Student: The target is hemerythrin from Pseudomonadota: MPGTRAATHKTTTRSRSRKEKENDPIALLEADHREVEKMFKEFEKKKEKDRDAAIELVGRILTELTVHTQIEEEIFYPTMRESGGDKMTDLLDEAEVEHASAKDLIAQISSMSPDEDLYDAKVTVLGEYVKHHVKEEEGEIFPKAKKAGVDMEELGNMLARRKEELMQEMGDGEASS

The starting minibinder is: MTRKEIKEYALEKSKELIDNADKIIKEAMDAGLTEEEAIAAYVEAHVGIFILLRKLLKYLKKQ

Structure prediction before any mutation:
């Protein structure tokens, strides 16, 4: 393979421990969607069976959603607004309202004691909102994003870097934003 | 109506539903729905706001 020699011109250290190929912004966002969907399913299984684990899982769900919506609003959506046509603008306007709704519900759940009457119900509602939002993103926004003519590798790198930063800030137990 | 006003309208309606979520879900259960049915109805109402937003944005584009 002729390309092997070209790889040695640059720093060729390969990330062997990475399962995340974050040159692709769509793959990164879709991976977030799959992880969150798994966590909601696991919550439904554990909520009456292992209460401490279920409560901890809600904390992880809220963190993941907060970070995910943040990188979309800071980086992905503005990039798509600049490159997209009128149909993309409409889709992003809807997505931003959906994000605002999810963030309001996240704030409610975060302020509740897990002993409160409708805590589990609100987590289930949030899961349904996420399902709706993901369906719209993957069915309409992402296909158009692939055709937007944006440097997808750079966009993916920006999203991955920002996600890592936000996760570190929130993993320290203090959200500055 | 401008695009900004349409978005603000949808945000206001969504926030109203979220601020009243406990009341709406409890009232639905008091009326005889199971919790699962009440949650589904509440979610459907909220999704209806998103659908309305999409329709209003399309209508504005054809002005």
């Amino acid at each position: 393979m002729p390309g092997t020699r070209a790889a040695t011109h640059k720093t060729t250290t390969r990330s062997r421990s990475r399962k995340e190929k974050e040159n692709d912004p769509i793959a990164l966002l879709e991976a977030d969607h799959r992880e969150v969907e798994k966590m909601f399913k696991e919550f439904e299984k554990k909520k009456e069976k292992d209460r401490d684990a279920a409560i901890e899982l809600v904390g992880r769900i809220l963190t993941e959603l907060t970070v995910h919506t943040q990188i979309e609003e800071e980086i992905f959506y503005p990039t798509m607004r600049e490159s997209g046509g009128d149909k993309m603008t409409d889709l992003l306007d809807e997505a931003e309202v959906e994000h605002a709704s999810a963030k309001d519900l996240i704030a409610q759940i975060s302020s509740m004691s897990p002993d409160e009457d409708l805590y589990d119900a609100k987590v289930t509602v949030l899961g349904e909102y996420v399902k709706h939002h993901v369906k719209e993103e993957e069915g309409e926004i992402f296909p158009k994003a692939k055709k937007a003519g944006v440097d997808m590798e750079e966009l993916g790198n920006m999203l991955a870097r920002r996600k890592e930063e936000l996760m570190q800030e929130m993993g320290d137990g203090e959200a500055s934003s | 109506m401008t695009r900004k006003e349409i978005k603000e309208y949808a945000l206001e309606k969504s926030k109203e539903l979220i601020d009243n979520a406990d009341k709406i879900i409890k009232e639905a259960m008091d009326a005889g729905l199971t919790e699962e049915e009440a949650i589904a109805a509440y979610v459907e109402a909220h999704v209806g706001i998103f659908i309305l937003l999409r329709k209003l944005l399309k209508y504005l584009k054809k002005q």

Tutor: Every structure and binding effect here is inferred by computation, not observed in an experiment.

Student: The binder's K61, in helix 2, touches target D86 and forms a salt bridge with target D90. Rate K61R: is it predicted to help, hurt or be neutral?

Tutor: It helps, and becomes the parent. Arginine keeps both contacts and also lies against D90, so its broader tip may fit this spot a little more closely.

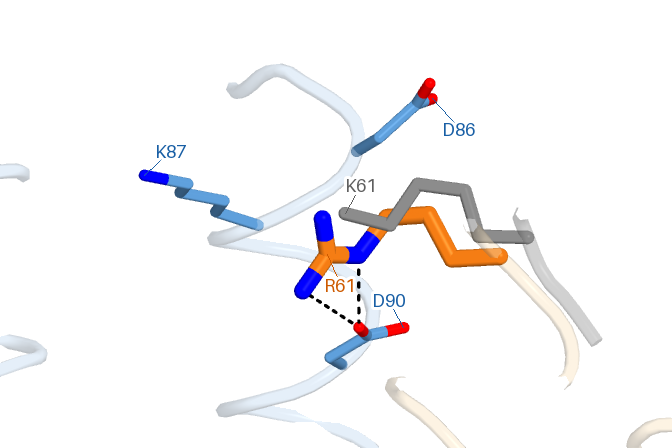
K61R near target D86, K87 and D90, with the old side chain gray, the new one orange and target residues blue. Only one of the repeated predictions is pictured each time, with dashes for its possible hydrogen bonds; a bond that most other predictions lack is treated as absent in the text.

Student: F50, in helix 2, rests on target V97, E98 and S101. Is the F50L mutant a stronger or weaker predicted binder than the parent?

Tutor: Neither, so the parent stays. Leucine meets target E98 and H132, suggesting that a smaller nonpolar group can replace the ring.

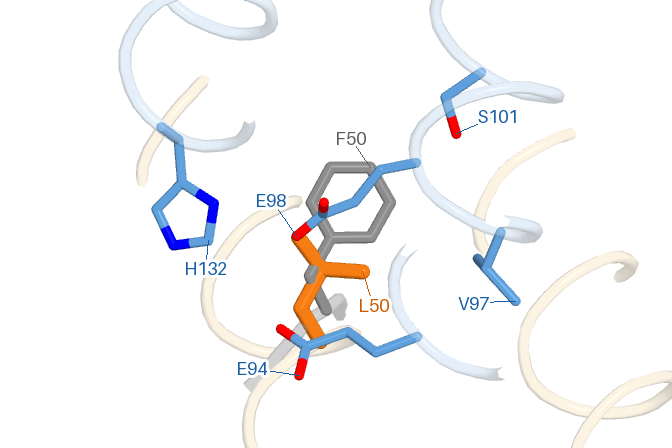
F50L beside target V97, E98, S101 and H132.

Student: L57, further along, leans on target D90. How does L57I look for binding?

Tutor: Poor; predicted binding deteriorates, and we drop it. Isoleucine still touches D90, so the contacts don't explain this. Its branching near the backbone may suit the helix less.

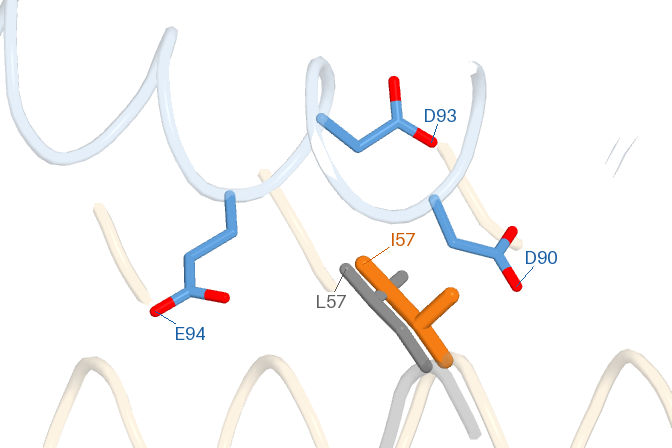
L57I near target D90, D93 and E94.

Student: R3, in helix 1, forms salt bridges with target D90 and D93. True or false: with R3Q, predicted binding falls below the parent's.

Tutor: True, so R3 stays. Glutamine hydrogen-bonds to the same aspartates but is uncharged, and this acidic patch probably prefers a positive partner.

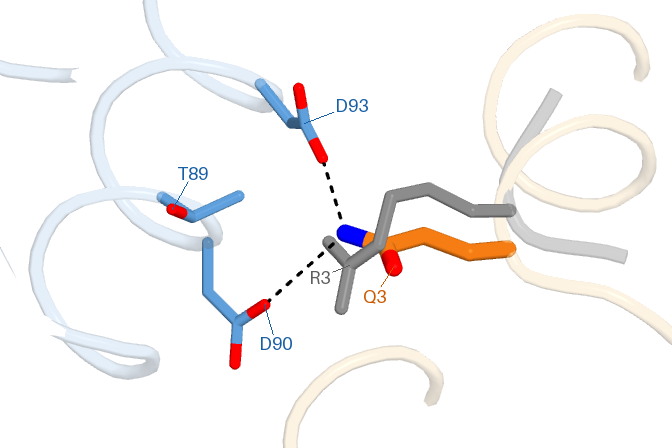
R3Q near target T89, D90 and D93.

Student: Y42, in helix 2, covers target V125. Rate Y42S.

Tutor: It is predicted to hurt, and is discarded. Serine makes no lasting contact with the target, probably because it is too short to shield the nonpolar valine.

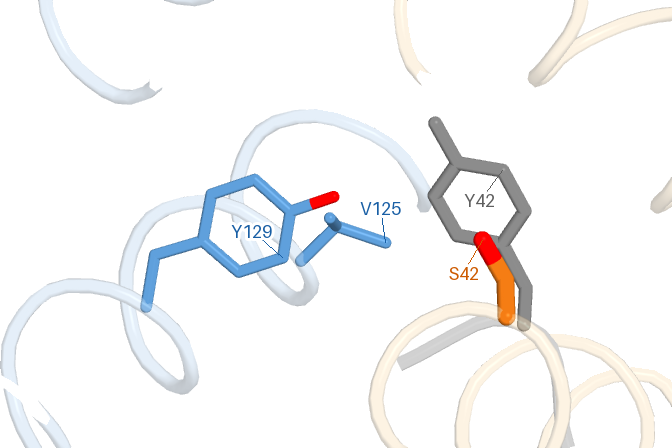
Y42S facing target V125 and Y129.

Student: Back to L57, which sits against target D90. Is L57H expected to bind more strongly or more weakly?

Tutor: More strongly, making it the parent. Histidine touches both D90 and target E94, and hydrogen-bonds to E94. A polar ring plausibly suits these acids better than leucine, even though the binder's R3 and R54 lose salt bridges to target D93 and E94, respectively.

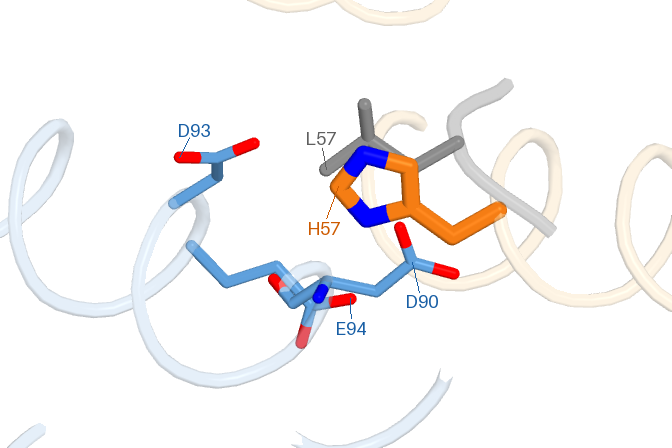
L57H near target D90, D93 and E94.

Student: L11, in helix 1, lies against target V97. How does L11P look?

Tutor: Very poor; predicted binding drops sharply, so L11 stays. Proline still reaches V97, but the binder's A10 loses that valine and its K7 loses a salt bridge to target E96. Proline cannot donate a backbone hydrogen bond and likely distorts the helix.

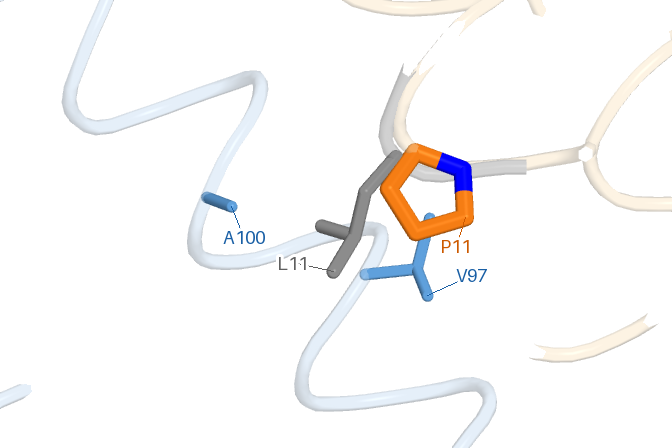
L11P beside target V97 and A100.

Student: Now I6L, K7F, L53I and R61K together. I6 has no steady partner. K7 bridges to target D93 and E96, touches V97 and lies near the like-charged R81. L53 meets target E94 and V97, while R61 bridges to target D90 and touches K87. True or false: predicted binding falls below the parent's.

Tutor: True, and by a lot, so none is kept. The model cannot place this mutant reliably. Losing K7's charge may matter, but no swap can be singled out.

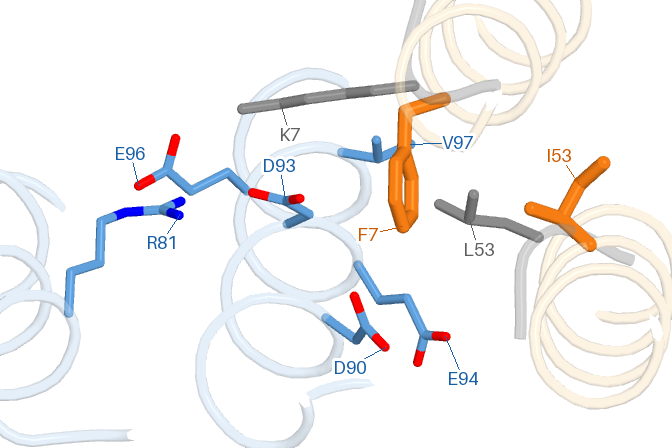
K7F and L53I amid target R81, D93, E94, E96 and V97.

Student: K26, late in helix 1, touches L118 in a target loop. Rate K26M.

Tutor: Neutral in the prediction, so the parent stands. Methionine touches L118 too, suggesting that this contact needs a long side chain's carbons but not a charge.

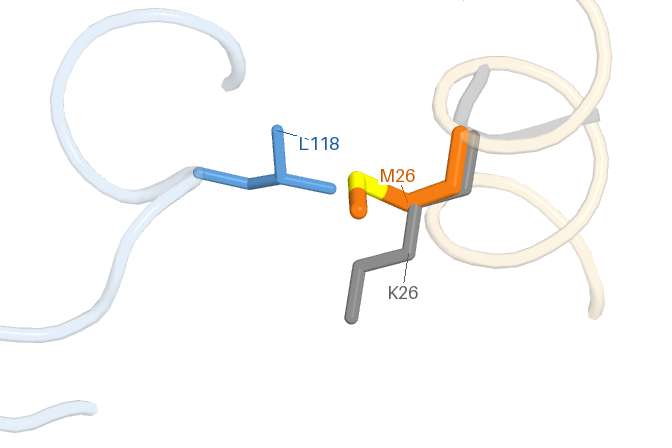
K26M beside target L118.

Student: Next come R3K, L11F, I25Q and F50A together. On the target, R3 pairs with D90, L11 touches V97, I25 touches L118, and F50 spans V97, E98, S101 and H132. Stronger or weaker?

Tutor: Far weaker by prediction, with no trustworthy binding arrangement, so we discard it. Alanine could leave a hollow where F50 sat, but the other swaps may share the blame.

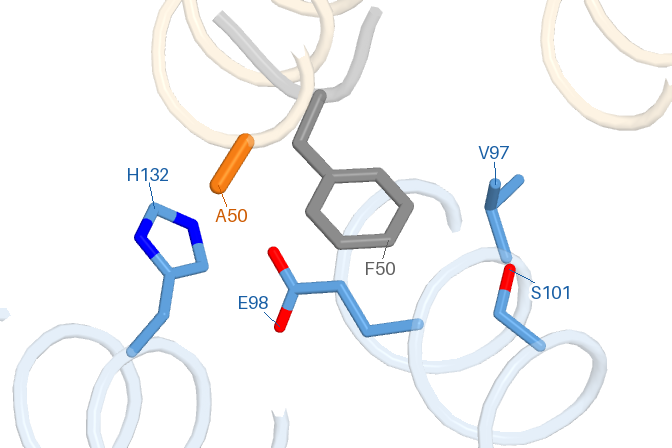
F50A, with the mutant laid onto the parent's pose, near target V97, E98, S101 and H132.

Student: D22, in helix 1, touches target L118 and forms a salt bridge with target K122. How does D22L look?

Tutor: Very poor; modelled binding deteriorates greatly, and D22 stays. Leucine touches both residues but cannot balance the lysine's charge, which is the likely cost. The binder's I18 also loses a backbone-mediated hydrogen bond with target Q108.

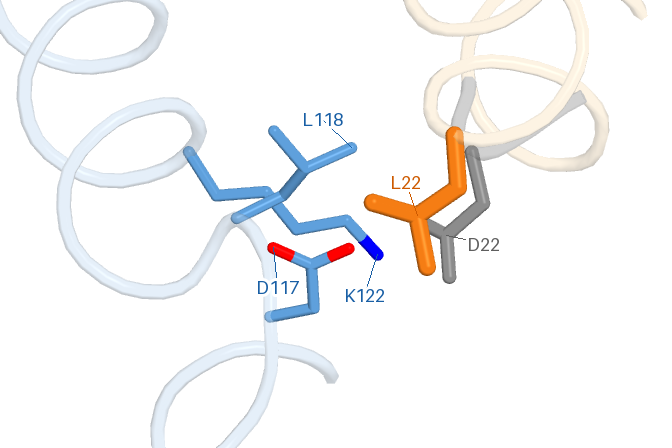
D22L near target D117, L118 and K122.

Student: Again K26, which rests on target L118. True or false: with K26R, predicted binding falls below the parent's.

Tutor: False; it matches the parent, which we keep. Arginine adds a salt bridge to target D117, while the binder's I25 loses touch with L118. These may cancel, or the bridge may be too exposed to count for much.

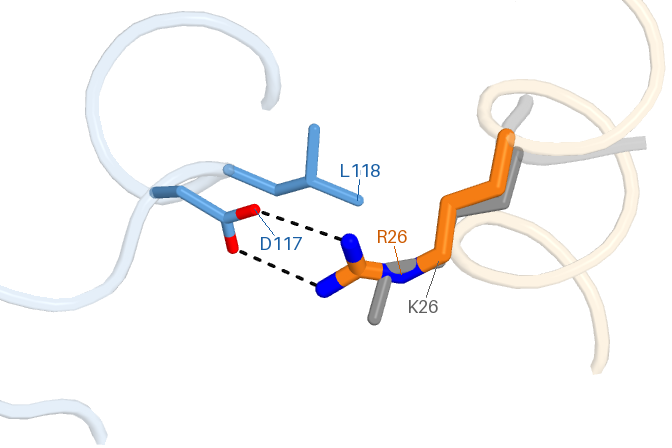
K26R beside target D117 and L118.

Student: R61 pairs with target D90 but also touches the positive target K87. Rate R61D.

Tutor: Neutral, as computed, so R61 remains. Aspartate gives up the bridge and sits near the like-charged D90, but arginine's repulsion from K87 goes too, and the binder's R54 regains target E94. The charge at 61 seems dispensable in this parent.

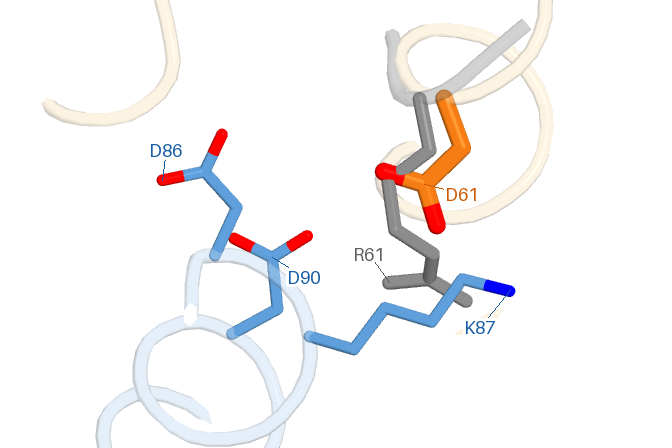
R61D near target D86, K87 and D90.

Student: R3 now lies against target D90 and forms a salt bridge with it. Is R3E stronger or weaker?

Tutor: Weaker in the model, so we drop it. Glutamate puts a negative charge near target D86 and D90. Like R3Q, this suggests that position 3 should be positive.

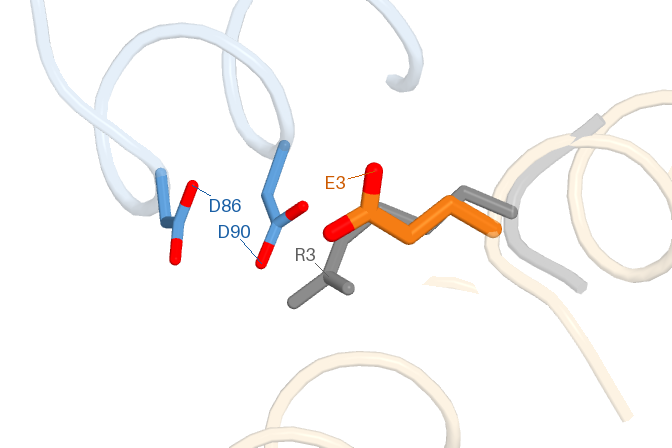
R3E near target D86 and D90.

Student: Consider I18L, D22F, E35Q and L53R together. I18 meets target D104 and Q108, and D22 meets target L118 and K122. E35 only grazes target L118 and A121, while L53 touches target E94 and V97. How does this mutant look?

Tutor: Very poor; predicted binding is far weaker and its placement is uncertain, so the parent stays. Removing D22's charge echoes D22L, though the other swaps could contribute.

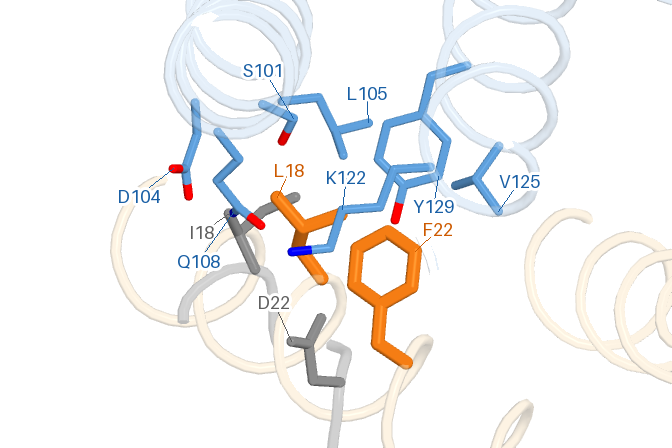
I18L and D22F near target D104, Q108, K122 and V125.

Student: Now I18V, A21I, Y42H and L53M together. I18 meets target D104 and Q108, A21 has no steady partner, Y42 covers target V125, and L53 touches target E94 and V97. True or false: predicted binding falls below the parent's.

Tutor: False; it improves, and this mutant becomes the parent. V18 keeps the old contacts and adds target S101, L105 and Y129. I21 reaches target K122 and V125. H42 still covers V125 and hydrogen-bonds to Y129, as the binder's H46 stops doing so. M53 adds target D93. Fuller packing around V125 and Y129 is a plausible reason, but no single swap can take the credit.

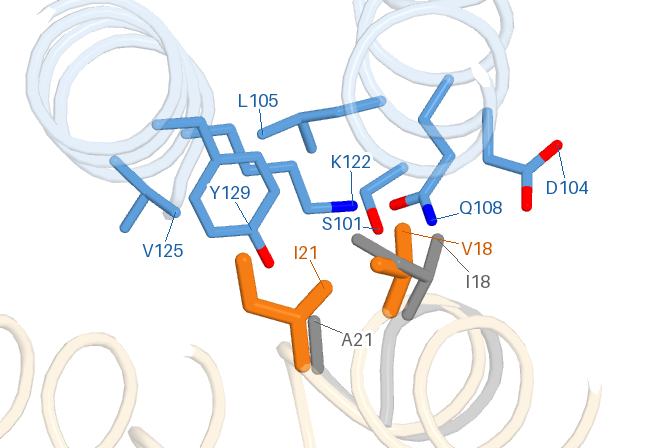
I18V and A21I near target S101, L105, K122, V125 and Y129.

Student: H46, in helix 2, hydrogen-bonds to target S101 and rests against it and target Y129. Rate H46R.

Tutor: Neutral by prediction, so H46 stays. Arginine keeps the S101 bond and the Y129 contact and adds a bond to target E98's backbone, while the binder's H42 loses target V125. Either side chain seems able to do the job.

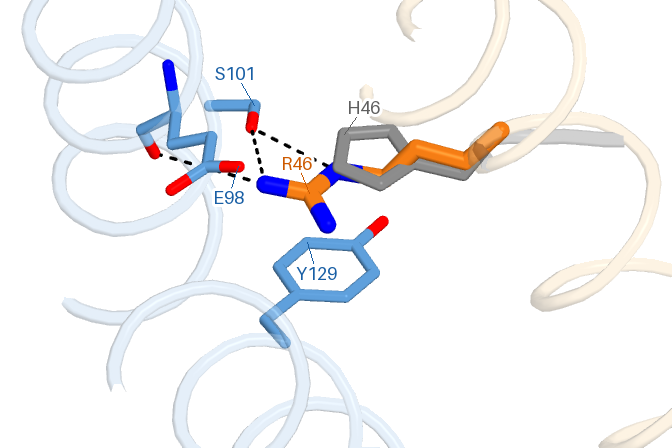
H46R near target E98, S101 and Y129.

Student: R54 forms salt bridges with target E94 and E136. Is R54A stronger or weaker?

Tutor: Neither; it is predicted to be on par, and the parent stands. Alanine only brushes E94. The bridges may add little because water competes for those charges, or a new bridge from the binder's R3 to target D86 may compensate.

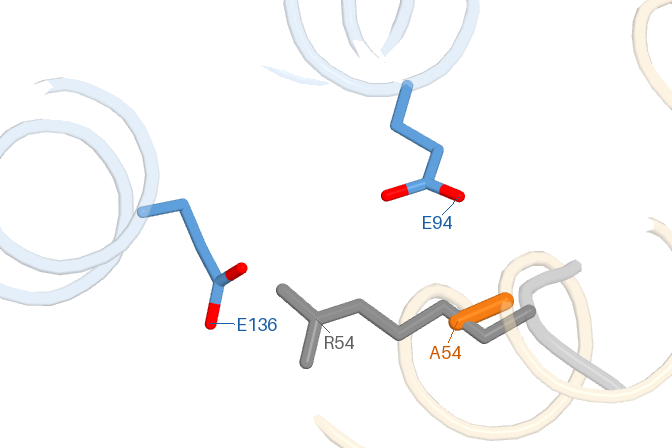
R54A facing target E94 and E136.

Student: In this parent, F50 sits on target V97 and E98. How does F50L look here?

Tutor: Unremarkable, with predicted binding unchanged, so F50 stays. Leucine keeps those contacts and adds target H132, again suggesting that an aromatic ring is optional.

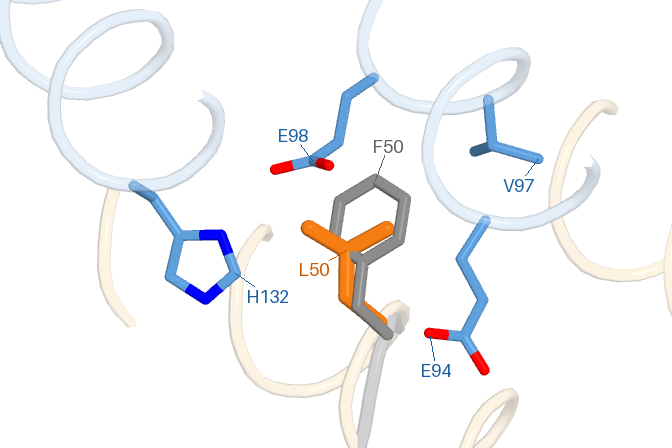
F50L near target E94, V97, E98 and H132.

Student: Which design comes out best overall?

Tutor: The current parent, carrying I18V, A21I, Y42H, L53M, L57H and K61R. Its interface is modelled with confidence, and it is predicted to bind far better than the start: MTRKEIKEYALEKSKELVDNIDKIIKEAMDAGLTEEEAIAAHVEAHVGIFILMRKLHKYLRKQ

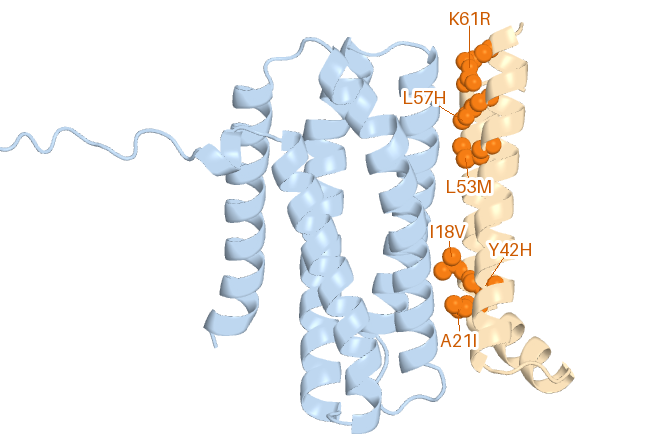
The final complex, with the target pale blue, the binder pale orange and side chains that differ from the start as orange spheres.

Student: What does this target want from a binder?

Tutor: The predictions favor two intact helices with nonpolar side chains in the middle and matched polar ones toward the ends. The binder's L11, F50 and M53 surround target V97, with leucine serving equally at 50. Its V18, I21, I39 and H42 cover the patch around target V125 and Y129, although the swaps at 18, 21, 42 and 53 are supported only as a set. Position 46 accepts histidine or arginine as a partner for target S101.

They also favor a negative charge at binder position 22 for target K122, a positive one at 3 for target D90, and histidine at 57 for target E94. The charges at 26, 54 and 61 appear to matter less. Avoid proline at 11, leucine at 22, a side chain as small as serine at 42, isoleucine at 57, and neutral or acidic residues at 3.